# Minibinder variants against Pseudomonas CsgC

The target is the curli assembly protein CsgC from Pseudomonas: MIDVSQLSLSIDAQRHGEAVLIRPQLQSPTPLTLQYRMTVRQSSASGTSSINQSGDLQSGAAGSLVTLSMPSGASCQVHLQVFQDDKLLKEADSDCE

The starting binder is: NSNIEAEIDYKDPPFSGKAIFGFGEATITIAPGKEDLFEKMVNAAKRFAEKLKKEFPNASIKQKIIIKDPKGRVEIIPITIKPQ

Structure prediction before any mutation:
Amino acid sequence: MIDVSQLSLSIDAQRHGEAVLIRPQLQSPTPLTLQYRMTVRQSSASGTSSINQSGDLQSGAAGSLVTLSMPSGASCQVHLQVFQDDKLLKEADSDCE
Amino acid sequence: NSNIEAEIDYKDPPFSGKAIFGFGEATITIAPGKEDLFEKMVNAAKRFAEKLKKEFPNASIKQKIIIKDPKGRVEIIPITIKPQ
Repeated sequence: MIDVSQLSLSIDAQRHGEAVLIRPQLQSPTPLTLQYRMTVRQSSASGTSSINQSGDLQSGAAGSLVTLSMPSGASCQVHLQVFQDDKLLKEADSDCE
Repeated sequence: NSNIEAEIDYKDPPFSGKAIFGFGEATITIAPGKEDLFEKMVNAAKRFAEKLKKEFPNASIKQKIIIKDPKGRVEIIPITIKPQ
């Protein structure tokens, strides 16, 4: 039985020049793997982009890296969700700052 | 003068015997009045796909990039990489 209060879910967003590197992160006292969905939305005067990723996320491991070009004036929003047996367990948000 | 570009990179496997790759879809919707960016975005997505194949030839990746503009143009750039 998973104790959700013991899970730590976070989004690592780091700026490297004109790009932002985004990585989902899961920590748990007991090793486990959860399904995840991650949505990255970027808006600027030129339009919008929406990136949807899903897969398995292992506790203690770095997730798949997403790299965005971040032009001046763009906004960025990340939403991350983890699931067990199609039940949402936890979620996190980041503005890519 | 803004470019919108989605880039998904492979991480080295952190655990023995397992590599985790996300399945991805990126949708880029170009704003009204910016339709001249369509070909720039398509070319950027193609360069991203080639970079991914070059940098991670042994990855397991199945993704696509969808680019839309207000004139109704749609371009889909699939990215499929299979281990050896």

All structures and binding outcomes here are computed predictions rather than measurements.

## The binder's second strand, first helix and nearby loops

What does I30S/K34D do to the binder, in its second strand and the following loop?

The pair is predicted to diminish binding, so the start remains the running best. Originally, binder I30 grazes target S46 and G47, and binder K34 rests against S46. The variant cannot be placed reliably on the target, and neither mutation can be blamed alone.

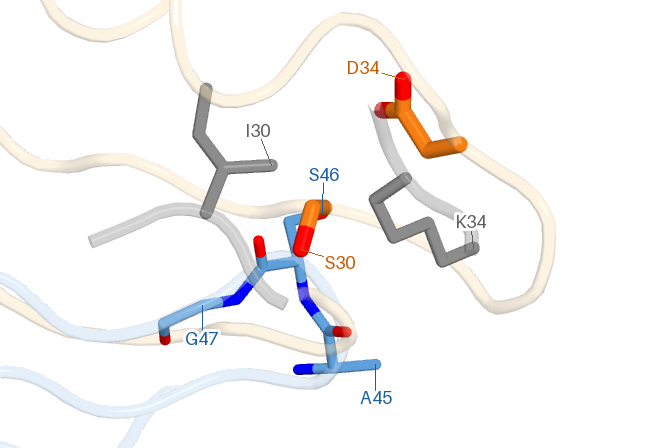
I30S/K34D on the earlier pose near target A45, S46 and G47, with old side chains gray, new ones orange and target residues blue. These views use one predicted model apiece and draw its polar contacts as dashes; the text follows the consensus of the predictions, so the two can differ.

Does E5D, which shortens an acidic side chain in the first helix, matter?

The modelled interface is essentially no better or worse. Binder E5 has no consistent contact, while D5 only brushes target L65 in a shifted pose. The mutation is not kept.

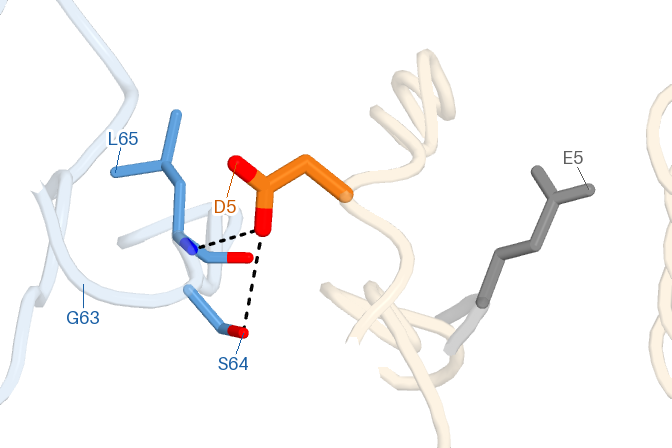
E5D near target G63, S64 and L65, with the old binder overlaid on the new pose.

How do the loop mutations D9Y/A31T fare?

They are predicted to destabilize the complex and are dropped. Binder D9 has no regular partner, whereas A31 lies against target S46 and hydrogen-bonds to it, backbone to backbone. Branched threonine might crowd that spot, but the variant's placement is uncertain and D9Y could also be responsible.

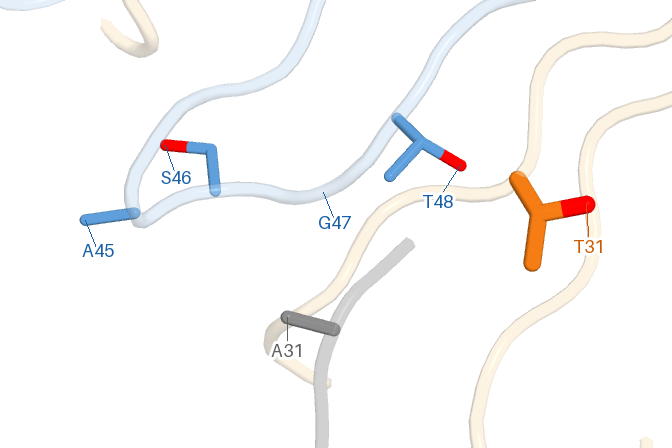
A31T on the earlier pose, beside target A45 to T48.

What follows from I4R/A6I in the first helix?

The pair is predicted to be tolerated, without benefit, and is not retained. Neither original residue engages the target consistently. The pose moves and binder R4 skims target S64, while I6 still finds no steady partner.

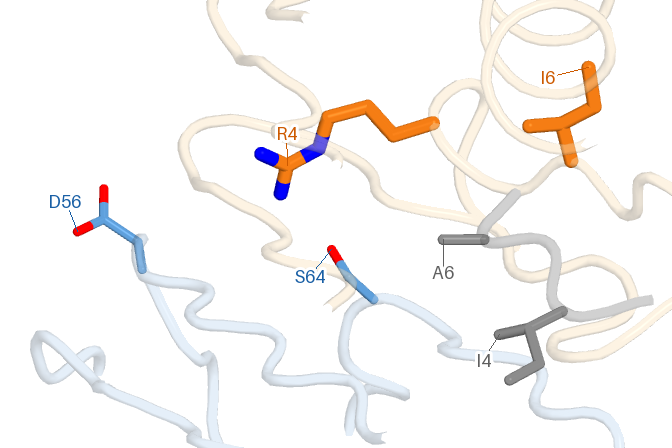
I4R/A6I with target D56 and S64, the old binder overlaid on the new pose.

What happens when T29S removes a methyl group from the second strand?

Predicted binding is about the same, and T29 stays. Either residue hydrogen-bonds to target T48 through the backbones, an interaction that does not involve the methyl group.

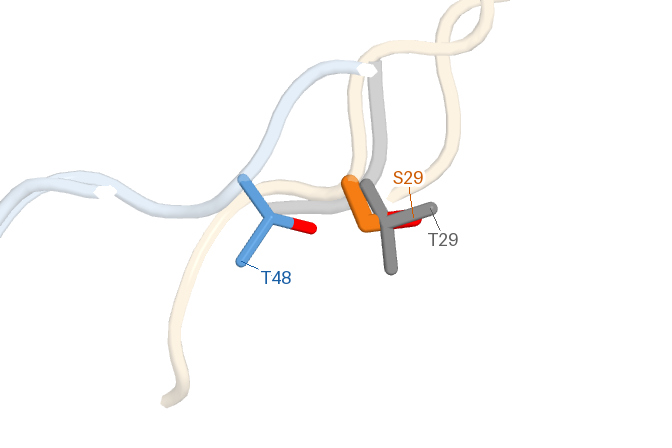
T29S beside target T48.

And when E25Q removes a charge from that strand?

The modelled interface holds steady, so E25 stays. Glutamine preserves the backbone pairing with target N52, suggesting that the charge contributes little.

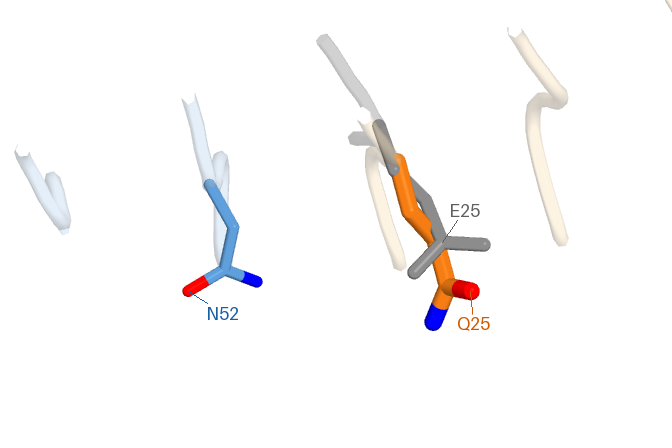
E25Q beside target N52.

What does S2Y do in the binder's N-terminal loop?

It is predicted to boost binding and becomes part of the running best. The pose changes, but neither serine nor tyrosine touches the target consistently at this stage, so the contacts do not explain the gain.

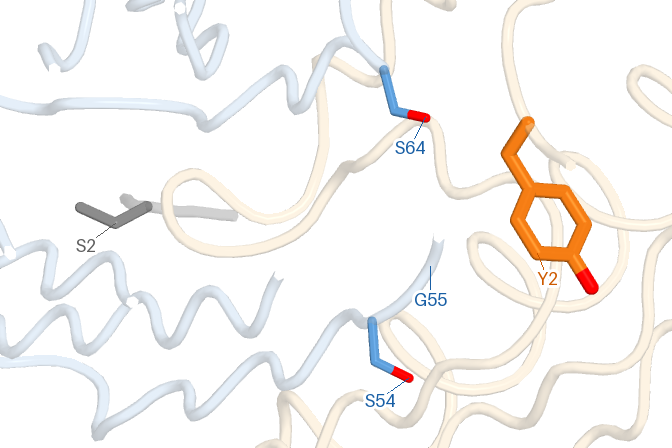
S2Y with target S54, G55 and S64, the old binder overlaid on the new pose.

How does the second strand respond to T29P?

The modelled interface deteriorates sharply, and proline is rejected. Binder T29 pairs with the backbone of target T48, but the variant has no dependable pose. Proline lacks an amide hydrogen and restricts backbone shape, so it probably disrupts the pairing that both threonine and serine support.

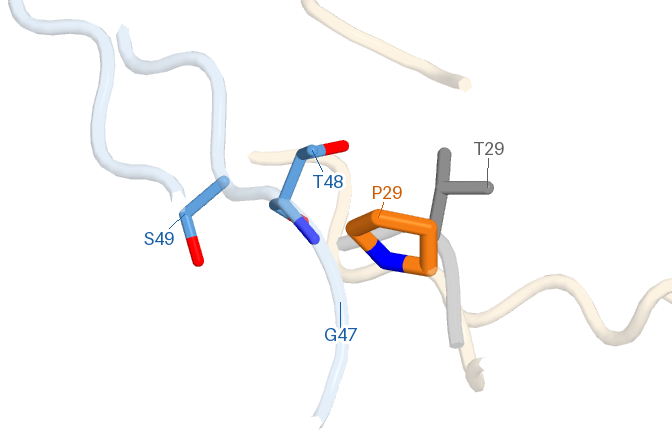
T29P on the earlier pose, beside target G47, T48 and S49.

What about A31E, just beyond that strand?

It is predicted to be severely damaging and is discarded. Alanine sits against target S46 and bonds to its backbone; with glutamate, no reliable arrangement emerges. A larger, charged side chain may fit poorly beside this target loop, and limited room would also be consistent with the variant containing A31T.

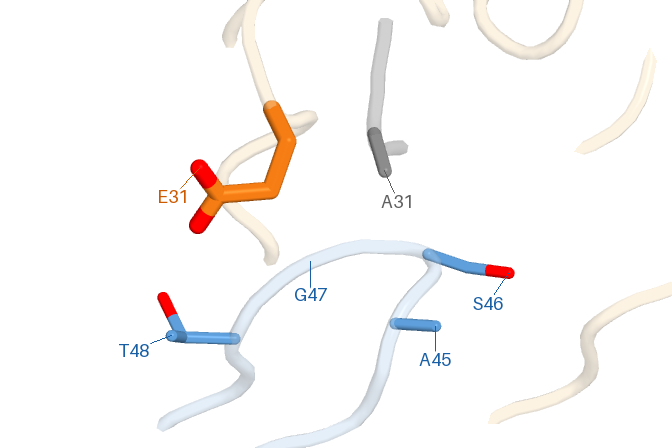
A31E beside target A45 to T48.

Does E25D behave like E25Q?

No, it is predicted to diminish binding, and E25 remains. The backbone bond to target N52 survives, although the pose shifts. Aspartate generally suits strands less well than glutamate or glutamine, which could explain the difference.

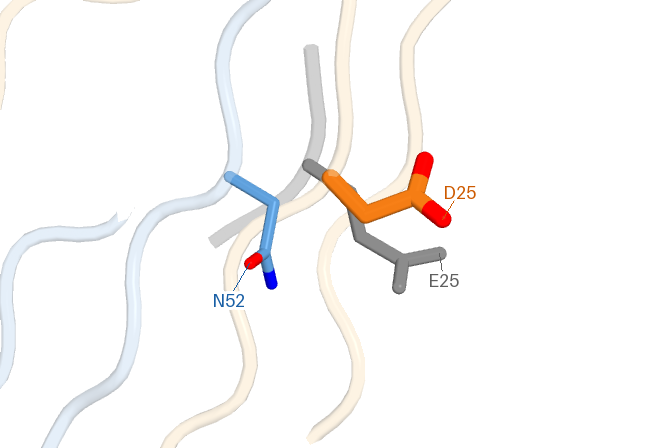
E25D beside target N52.

What is the effect of I30A in the second strand?

The complex is predicted to be destabilized, so I30 is retained. Both residues make only glancing contact with target S46 and G47, but the binder repositions. Isoleucine may support the binder's own strand or core, a role also compatible with the I30S/K34D result.

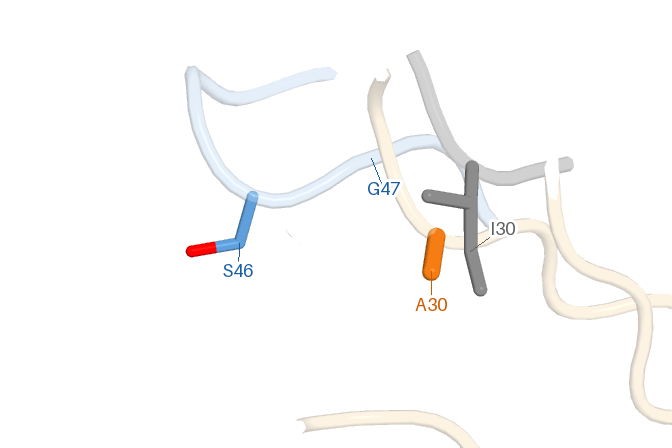
I30A beside target S46 and G47.

## The binder's strands and the loop leading into them

What happens with S16G, in the loop before the first strand?

The modelled interface improves greatly, and G16 joins the running best. Binder S16 merely brushes target S69, whereas the G16 backbone hydrogen-bonds to target Q42 and to the backbone of S69. Elsewhere, binder E5 now settles against target L21, and binder Y10 against target H16 and A19. With no side chain and greater backbone freedom, glycine plausibly lets the loop approach more closely.

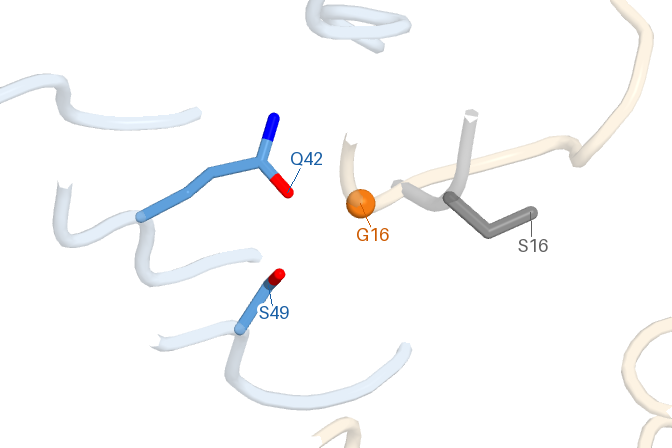
S16G with target Q42 and S49.

How does K18F/F23D fare, with a mutation in each of the first two strands?

The pair is predicted to be advantageous, and both are carried forward. Binder position 18 keeps its backbone pairing with target T67, as position 23 does with target S54. Phenylalanine favors strands and aspartate suits exposure to water, but these unchanged contacts neither explain the gain nor show which mutation supplies it.

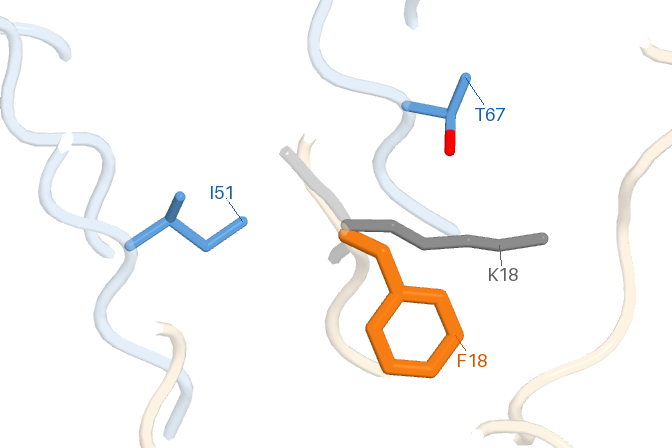
K18F with target I51 and T67.

What does A26T/I28L do in the middle of the second strand?

It is predicted to stabilize the complex, giving a new running best. Binder A26 only grazes target S50 and I51, while T26 presses against I51. Likewise, binder I28 skims target T48 and S49, while L28 nestles against S49. Threonine's extra bulk and leucine's different branching probably fit this surface better, though their contributions cannot be separated.

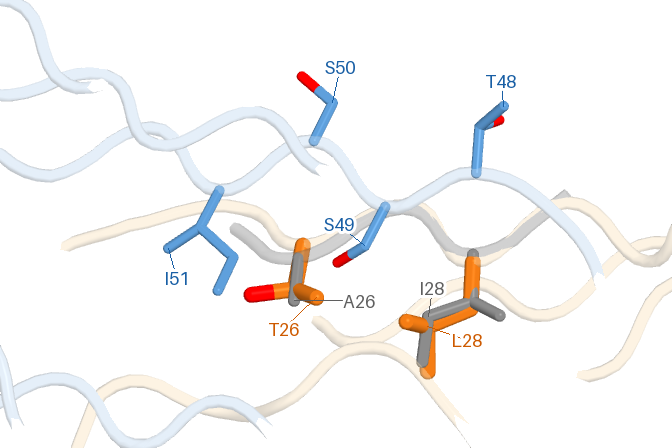
A26T/I28L along target T48 to I51.

What comes of E5D/F15D, in the first helix and the loop after it?

The pair is predicted to diminish binding greatly and is not kept. Binder F15 lies across target S46, G47, T48 and P71; D15 hydrogen-bonds to S46 and rests on it, but loses the others. Binder D5 gives up target L21 and just brushes R23. Also lost are the backbone bonds from binder P13 to target S69 and from binder F21 to target Q53, along with binder K34's contact with target S46.

Losing the aromatic ring is a likely cause. Still, E5D cannot be cleared, because its earlier neutral result comes from a design in which E5 has no steady partner.

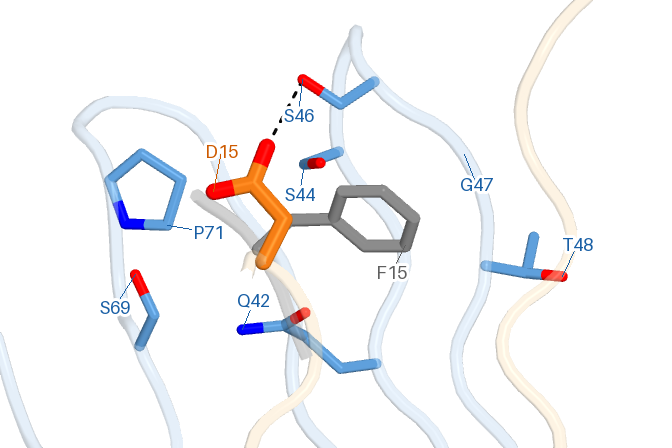
F15D among target Q42, S44, S46, G47, T48, S69 and P71.

How does F15P/T27D, in that loop and the second strand, compare with the running best?

The modelled interface deteriorates severely, and neither mutation is adopted. Binder P15 retains only target S46 among phenylalanine's partners, while binder D27 keeps the backbone pairing with target S50. Binder P13 and G16 lose their bonds to target S69 and Q42, respectively, and binder K34 leaves target S46. Like aspartate, proline probably cannot replace the broad ring, although T27D may also contribute.

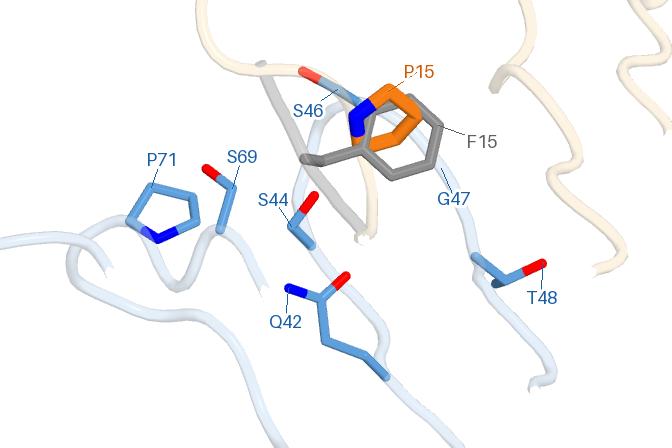
F15P among target Q42, S44, S46, G47, T48, S69 and P71.

## The whole interface

The best design overall carries S2Y/S16G/K18F/F23D/A26T/I28L. It is predicted to bind far better than the start, and its interface is modelled with confidence.

Its sequence is: NYNIEAEIDYKDPPFGGFAIFGDGETTLTIAPGKEDLFEKMVNAAKRFAEKLKKEFPNASIKQKIIIKDPKGRVEIIPITIKPQ

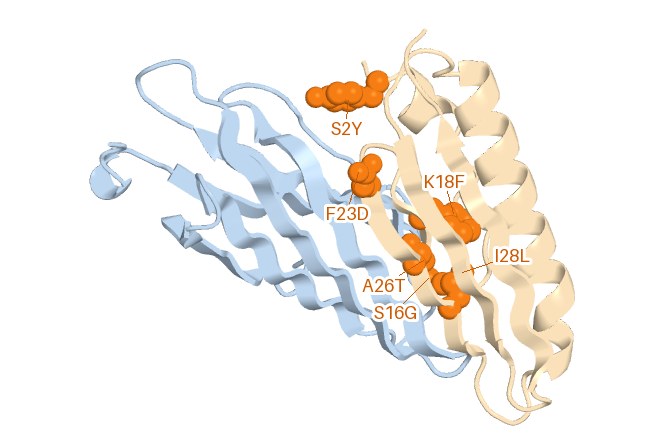
The final complex, with the target pale blue, the binder pale orange and side chains that differ from the start as orange spheres.

The predictions favor a binder that meets CsgC backbone to backbone. Binder positions 23, 25, 27, 29 and 31 pair with target S54, N52, S50, T48 and S46, while binder positions 16, 18 and 20 pair with target S69, T67 and L65. Glutamate or glutamine suits binder position 25, threonine or serine suits 29, and isoleucine and alanine are preferred at 30 and 31. T26 with L28 adds packing against target I51 and S49, and F18 with D23 is also favored as a pair.

In the binder's loops, the predictions favor glycine at 16 and a broad aromatic side chain at 15, spanning target S46 to T48 and P71. Tyrosine is preferred at 2, where it ultimately rests on target A62. Binder E5 and Y10 extend the interface to target L21, H16 and A19.

The predictions argue against proline at binder position 29, aspartate at 25, alanine at 30 and glutamate at 31. On the evidence of paired mutations, they also disfavor exchanging the ring of F15 for a small side chain, even one that adds a hydrogen bond.